The target was a Sigma-54 factor interaction domain-containing protein from Planctomycetota.

Target sequence: MSKETDKPELPGTGIRVLIVDDDEAHAQAVAESLERVGYECTVAGSGEKGLSLIEKETYDVVVTDLRMGEIDGLTLLRRTKEELPDAEVILLTGHASVQSALAAGQAGTKRGTGETAQ

Starting minibinder: QSSPDRLRLVYKEKINIGGREVELVYIALEDDDGPRPLLFIEADDPTDDPDFIRALVDEVIRRRRAR

Predicted complex (target, then binder):
Amino acid sequence: MSKETDKPELPGTGIRVLIVDDDEAHAQAVAESLERVGYECTVAGSGEKGLSLIEKETYDVVVTDLRMGEIDGLTLLRRTKEELPDAEVILLTGHASVQSALAAGQAGTKRGTGETAQ
Amino acid sequence: QSSPDRLRLVYKEKINIGGREVELVYIALEDDDGPRPLLFIEADDPTDDPDFIRALVDEVIRRRRAR
Repeated sequence: MSKETDKPELPGTGIRVLIVDDDEAHAQAVAESLERVGYECTVAGSGEKGLSLIEKETYDVVVTDLRMGEIDGLTLLRRTKEELPDAEVILLTGHASVQSALAAGQAGTKRGTGETAQ
Repeated sequence: QSSPDRLRLVYKEKINIGGREVELVYIALEDDDGPRPLLFIEADDPTDDPDFIRALVDEVIRRRRAR
């Protein structure tokens, strides 16, 4: 692709983005959109893969869903803050508010099933 | 004893990205008041639009560069 000296600076030049999404086709579409403006993207198809990558490499932005299978986005957010303190994290929550998600995670004294509907 | 999941909400604001209103939320680990990651919250249905997600990333980076 063209070198950065031939064109005006693209927004994503020099920025590494990790996309964590268990819908790999969606994650690839996101990566393609970001790469068009200069971001360097890596896709992780699971929370476990995402955790492995943040322990091995440096990323400037981590994009993750709140609701992934066995590892939720709040867990990934916390670990990213611990491993990559300078990284920005975008947590996609859908209809859930972050306040509700934080309250549920902080009150995780329930030792039952992973879902605690009353 | 301290909990390893001690995340706290620092503050939040509503912003407009691509004609949609979202909440920008700042979260910190309990014992650190330094710079914080940006967290964009979709107030509507789950976002599956790659261009909207790109706009979120662009905004987060724009804000990081302004710091």

Structures and outcomes alike were computed, with each verdict resting on a predicted interface score and none on an experiment.

## Trial 1

R8F, L9M, P37A and F40H replaced binder strand and loop residues that only grazed the target: Arg8 at Gln106, Leu9 at Gln99, Pro37 at Lys81 and Glu88, and Phe40 at Leu91. The score was essentially unchanged, so the starting design remained the running best. None of the replacements made a firm contact either.

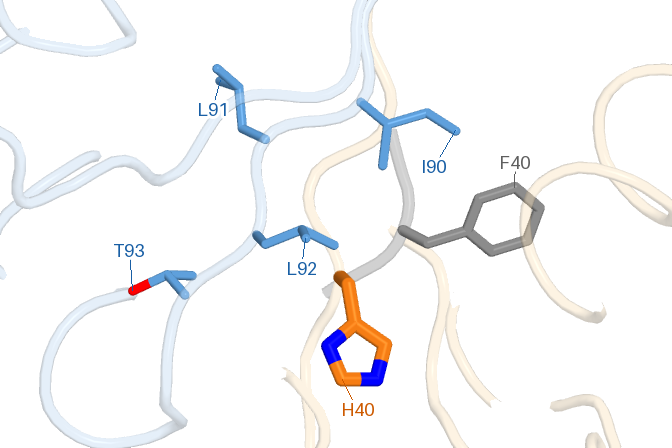
F40H near target Ile90, Leu91, Leu92 and Thr93, with the old side chain gray, the new one orange and target residues blue. Only one of the repeated predictions is pictured each time, with dashes for its possible hydrogen bonds; the text follows the consensus of the predictions, so the two can differ.

## Trial 2

The swaps were D5R, P46T, R54M and D58I. In the binder's loops, Asp5 had brushed target Arg78 and Gln106, and Pro46 had met target Gly94. On its helix, Arg54 had lain against target Ser33, Leu34 and Val37, hydrogen-bonding to the serine, while Asp58 bonded to target Tyr39.

The variant scored about level and was set aside. Binder Met54 and Ile58 kept those partners without the hydrogen bonds, suggesting that nonpolar contact could substitute there.

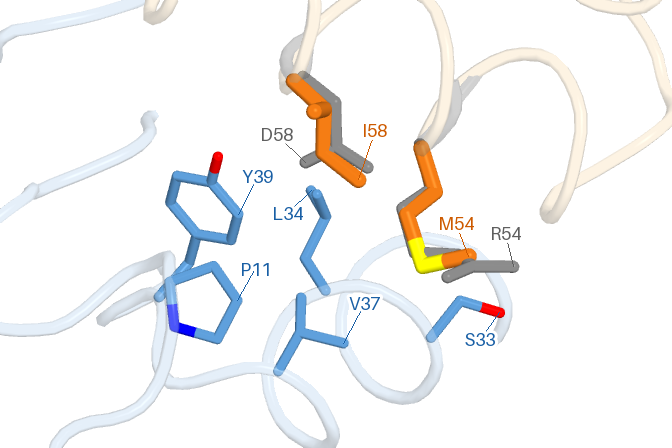
R54M and D58I beside target Ser33, Leu34, Val37 and Tyr39.

## Trial 3

F40N, A43Q, D45N and R64K changed three binder residues with little or no target contact, plus helical Arg64, which had formed a salt bridge with target Asp60. The score hardly moved, and the running best stood. Binder Lys64 lost the bridge but bonded to the backbone of target Asp86, and binder Gln43 bonded to target Thr93, perhaps offsetting the loss.

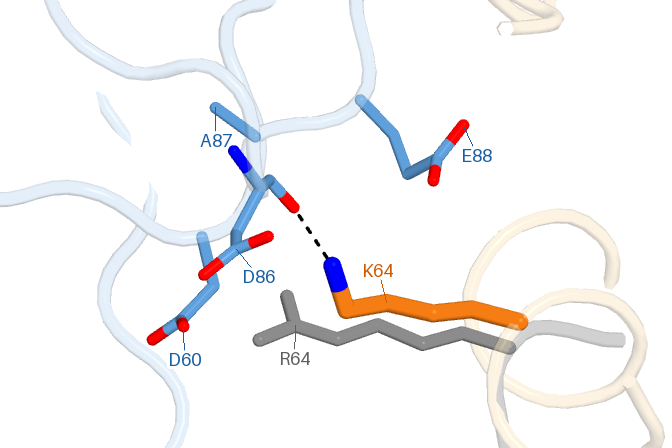
R64K among target Asp60, Asp86, Ala87 and Glu88.

## Trial 4

L29F altered the binder's second strand, where Leu29 had rested against target Lys81. The swap was superior by the score and entered the running best. Binder Phe29 lay against target Leu77 and Arg78, while binder Leu38 gained contact with target Val89. The broad ring probably covered the leucine and the arginine's aliphatic stem better than a smaller side chain could.

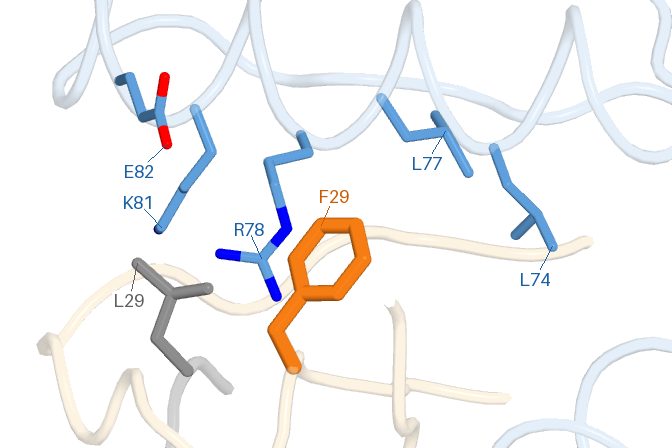
L29F near target Leu77, Arg78 and Lys81.

## Trial 5

I41Y, D45P and D48S came together. Ile41, on the binder's third strand, had paired backbones with target Leu91. In the following loop, Asp45 had no lasting contact, while Asp48 leaned on target His26 and bonded to it through the backbone.

By the score this design was superior, and all three swaps were carried forward. Binder Ser48 kept its bond, but Tyr41 only skimmed the target and Pro45 stayed clear, so the contacts did not explain the gain.

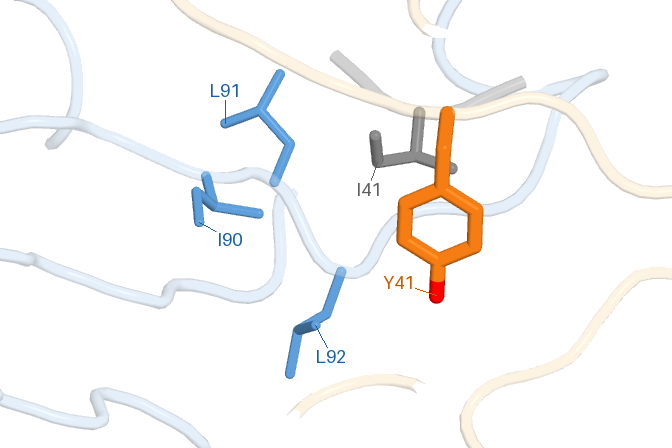
I41Y alongside target Ile90, Leu91 and Leu92.

## Trial 6

F29L removed the binder ring that had covered target Leu77 and Arg78. The result was far inferior by the score and was dropped. The restored leucine returned to target Lys81, supporting the inference that this patch favored the larger aromatic group.

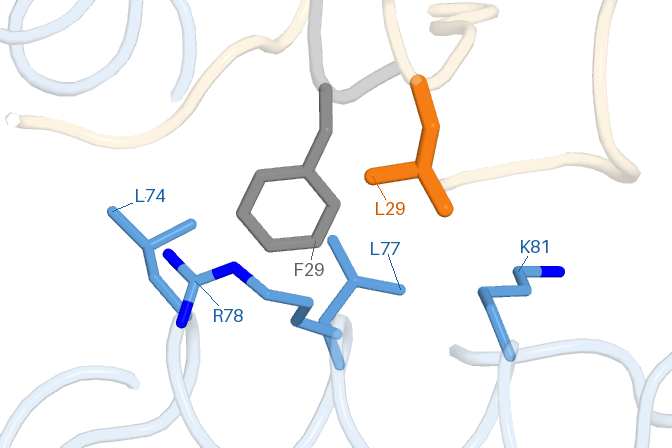
F29L near target Leu77, Arg78 and Lys81.

## Trial 7

E23T and P37L changed binder residues without stable contacts, while F40H replaced a third-strand ring now seated on target Leu91 and Val98. The set scored as far inferior to the running best. Binder His40 met target Thr93, Ser97 and Val98 but left Leu91, and binder Leu38 lost target Lys81 and Val89. F40H had been tolerated in trial 1, when the ring made little contact, so it may have mattered more now, though it was not isolated.

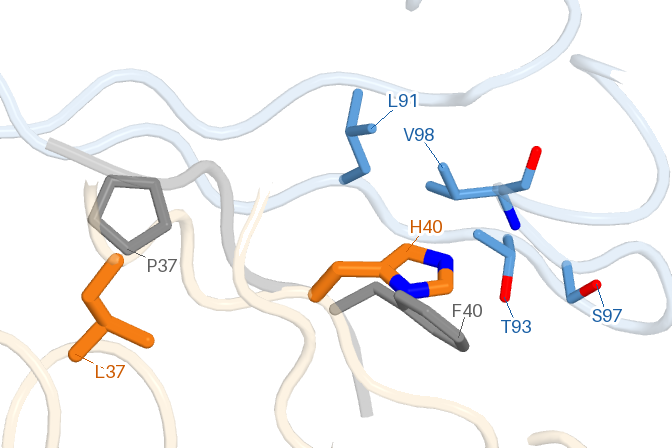
F40H and P37L, with target Leu91, Thr93, Ser97 and Val98.

## Trial 8

D5Y, F29L and D58N were combined. Binder Asp5 had been salt-bridged to target Arg78, and binder Phe29 had covered target Leu77 and Arg78. Binder Asp58 had touched target Pro11 and bonded to Tyr39.

The score placed the variant far below the running best. Binder Tyr5 and Leu29 both met target Arg78, and binder Asn58 kept the hydrogen bond. Given trial 6, F29L could have accounted for the decline by itself.

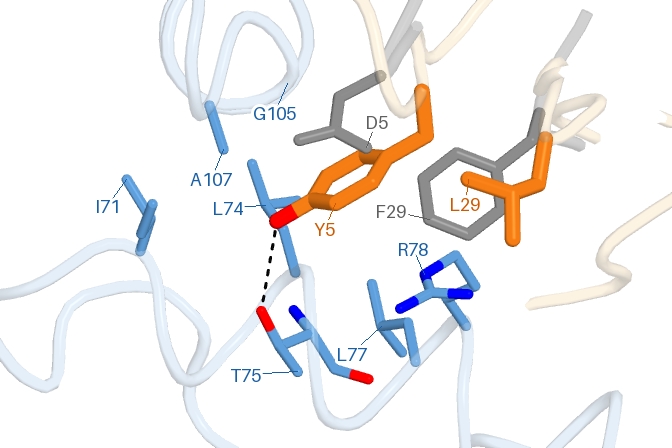
D5Y and F29L around target Leu74, Thr75, Leu77 and Arg78.

## Trial 9

R6L changed a binder loop residue that had grazed target Gln106, while D51E, I53W and R54Q changed the helix. There, Asp51 had bonded to target Ser33 and Arg36, Ile53 had nestled against target Val30 and Leu92, and Arg54 had spanned target Ser33, Leu34 and Val37.

This combination was far inferior by the score. The binder shifted, its Glu51 held neither polar contact, and its Leu39 lost backbone pairing with target Val89. Binder Trp53 additionally reached target Val63, but its bulk may have forced the move.

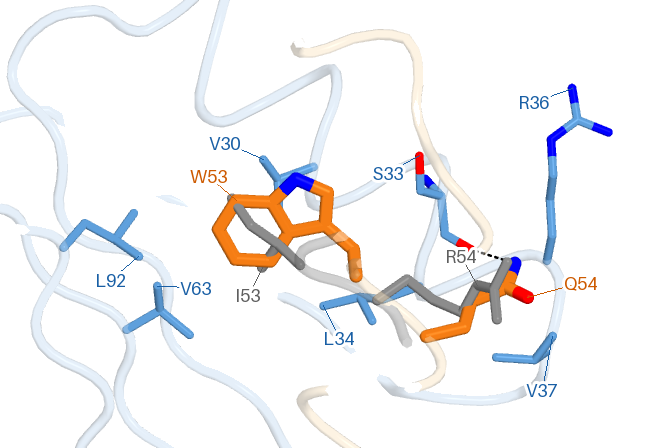
I53W and R54Q facing target Val30, Ser33, Leu34, Val37, Val63 and Leu92.

## Trial 10

Q1G trimmed the binder's first residue, which had no persistent target contact. The score was indifferent, and the swap was not kept. Glycine made no contact either, as expected of a loose terminus.

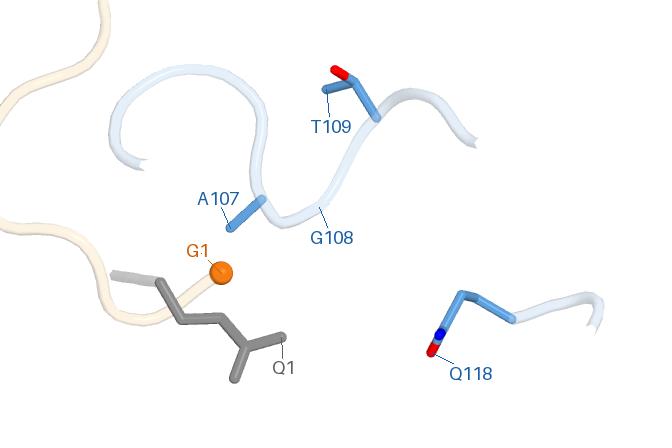
Q1G with target Ala107, Gly108, Thr109 and Gln118.

## Trial 11

The swaps were L39W, Y41W, E42S and P50A. On the binder's third strand, Leu39 had paired backbones with target Val89 and Leu91 and touched Ile90, while Tyr41 and Glu42 made only glancing contacts. Binder Pro50 had sat on target Ala29 and Val30.

A far inferior score ruled the set out. Binder Ala50 kept its partners, but the binding position shifted and binder Trp39 lacked the pairing. Two bulky indoles may have kept the strands apart.

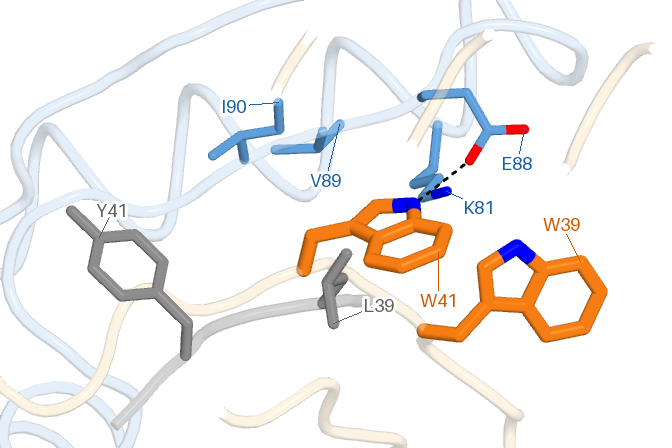
L39W and Y41W near target Lys81, Glu88, Val89 and Ile90, with the old binder laid onto the new pose.

## Trial 12

L7I, R54A and R65K followed. Binder Leu7 had lightly touched target residues including Leu102, binder Arg54 had covered target Ser33, Leu34 and Val37, and binder Arg65 had bonded to the backbone of target Pro11 and Thr13.

The running best held, as this variant was inferior by the score. Binder Ile7 settled on target Leu102, but binder Ala54 fell short of target Val37, and binder Lys65 lost both bonds. Either loss could have contributed.

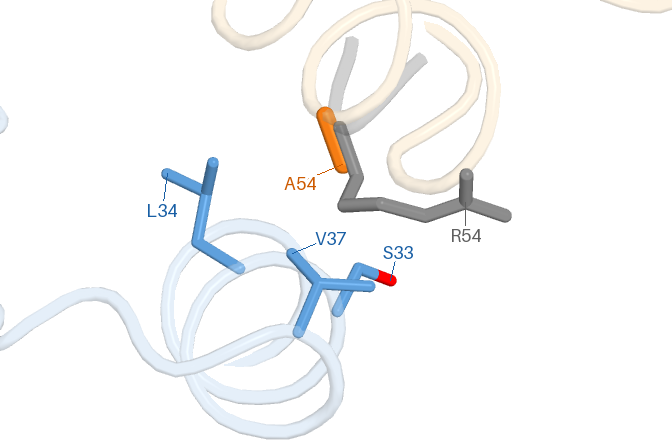
R54A opposite target Ser33, Leu34 and Val37.

## Trial 13

I53H replaced the binder's helical isoleucine that had lain against target Val30 and Leu92. On its own, the swap was inferior by the score. Histidine retained only the contact with target Leu92, and its polar ring probably suited this hydrophobic patch poorly.

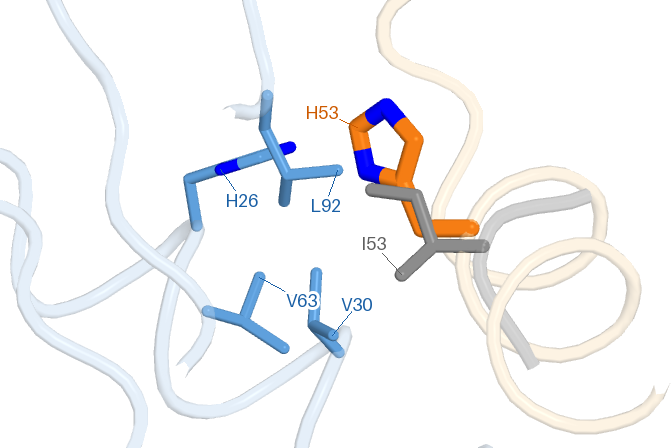
I53H among target His26, Val30, Val63 and Leu92.

## Trial 14

Q1P, F29L and D51E changed the binder's free terminus, its ring on target Leu77 and Arg78, and its aspartate bonded to target Ser33 and Arg36. The score judged the result far inferior. Binder Leu29 again fell back to target Lys81, while binder Glu51 lost both bonds, perhaps being too long for their geometry. With F29L present, the cost of D51E remained uncertain.

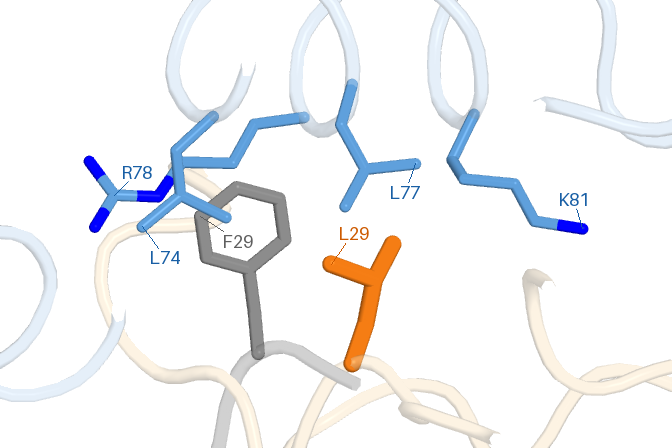
F29L beside target Leu77, Arg78 and Lys81.

## Trial 15

D5Y, K12R, K14R and D58N were applied. Binder Asp5 had paired with target Arg78, binder Asp58 had met target Pro11 and Tyr39, and the two first-strand lysines had no regular contacts.

Superior by the score, this design became the running best with all four swaps. Binder Tyr5 spread across target Leu74, Thr75 and Arg78 and hydrogen-bonded to Thr75. Binder Asn58 still bonded to target Tyr39, and neither new arginine engaged. The tyrosine's wider footprint was a plausible but unisolated cause. Unlike in trial 8, binder Phe29 was present.

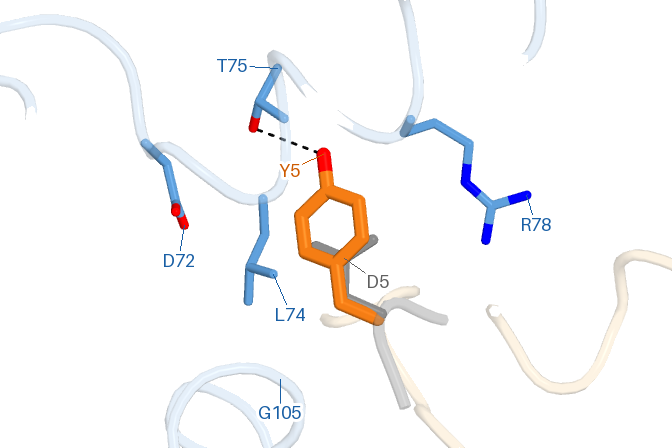
D5Y near target Leu74, Thr75 and Arg78.

## Trial 16

S2P and P37R changed binder loop residues without lasting contacts, while Y41I and S48D reversed earlier swaps. Binder Tyr41 had by now settled on target Leu92, with a backbone bond to Thr93, and binder Ser48 had bonded to target His26.

The variant proved inferior by the score. Binder Asp48 kept its bond, but Ile41 only brushed the target strand, hinting that tyrosine had contributed in trial 5.

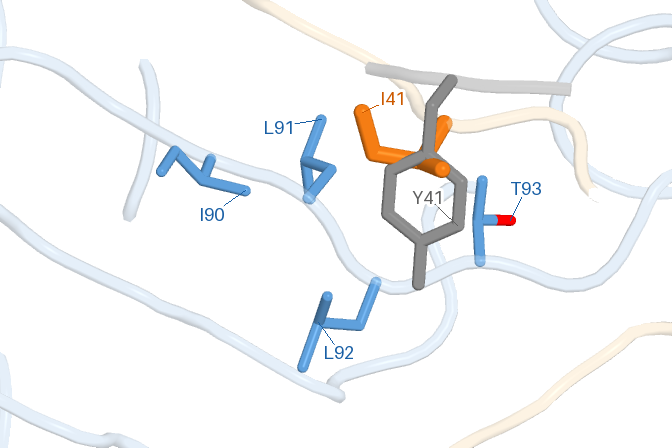
Y41I along target Ile90, Leu91, Leu92 and Thr93.

## Trial 17

F40H, D44G and I53H came next. Binder Phe40 had covered target Leu91, Thr93 and Val98, binder Asp44 had been unengaged, and binder Ile53 had met target Val30 and Leu92.

By the score, the set was inferior to the running best. Binder His40 merely grazed target Leu91. Binder His53 kept both partners this time, so any cost there probably came from polarity rather than reach.

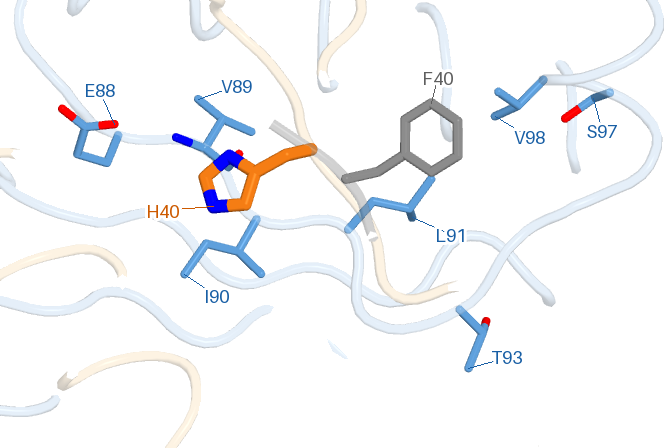
F40H near target Leu91, Thr93, Ser97 and Val98.

## Trial 18

L38G removed a side chain from the binder's third strand that had fitted among target Leu77, Lys81 and Val89. This single swap was far inferior by the score. Glycine hardly reached those residues, and the salt bridge from binder Asp31 to target Arg78 disappeared. The swap probably left a cavity and loosened the strand.

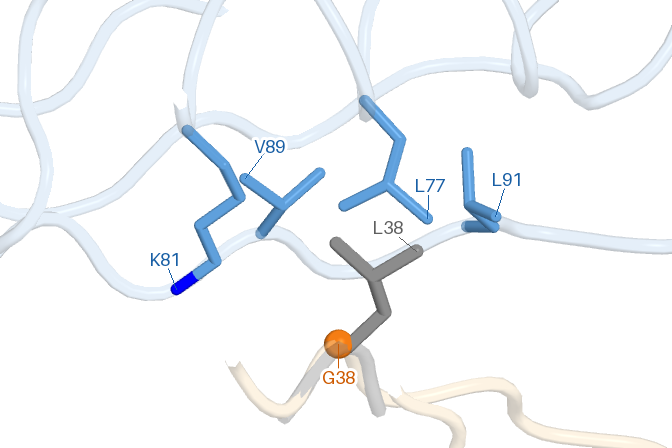
L38G among target Leu77, Lys81, Val89 and Leu91.

## Trial 19

F29L, A43V and D44G changed the binder's ring on target Leu77 and Arg78 and two loop residues with no steady partners. The outcome was inferior by the score, and the running best stayed. The binder shifted, and its Val43 paired backbones with target Leu91 and Thr93, but its Leu29 missed target Leu77. The new pairing apparently could not make up for the lost ring and displaced contacts.

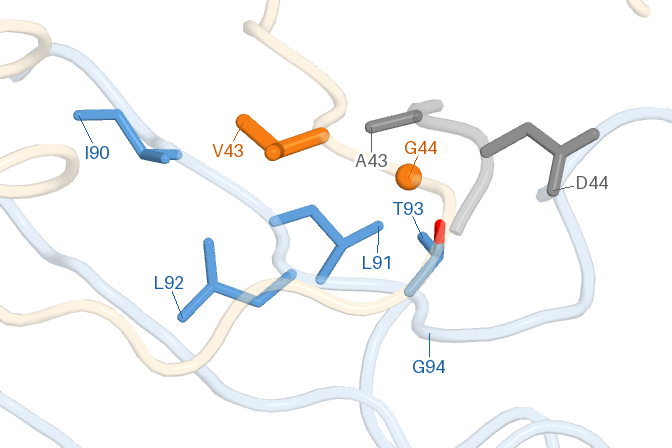
A43V and D44G near target Leu91, Leu92, Thr93 and Gly94, with the old binder laid onto the new pose.

## The final design

The overall best came from trial 15 and carried D5Y, K12R, K14R, L29F, I41Y, D45P, D48S and D58N. It was far superior to the start by the score, with a confidently predicted interface.

Final sequence: QSSPYRLRLVYRERINIGGREVELVYIAFEDDDGPRPLLFYEADPPTSDPDFIRALVNEVIRRRRAR

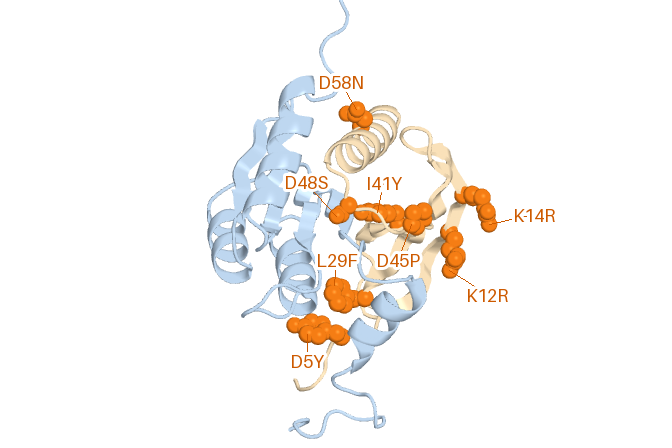
The final complex, with the target pale blue, the binder pale orange and side chains that differ from the start as orange spheres.

## What the predictions favored

Single swaps gave the clearest guidance. The predictions favored an aromatic ring at binder position 29, over target Leu77 and Arg78, and a substantial hydrophobic side chain at 38, among target Leu77, Lys81 and Val89. At 53, an aliphatic group suited target Val30 and Leu92. Leucine at 29, glycine at 38 and histidine at 53 were the choices to avoid.

Grouped swaps gave softer support for binder Tyr5 over target Leu74, Thr75 and Arg78, and for binder Leu39, Phe40 and Tyr41 along the target strand from Val89 to Thr93. On the binder's helix, the predictions leaned toward Asp51 for target Ser33 and Arg36, a long side chain at 54, and Arg65 for target backbone bonds. Binder Val57, Val60 and Ile61 supplied further hydrophobic contact but were never varied. Tryptophans at binder positions 39, 41 and 53 appeared only in displaced, much poorer designs, so the predictions favored moderate bulk that preserved the strand pairing.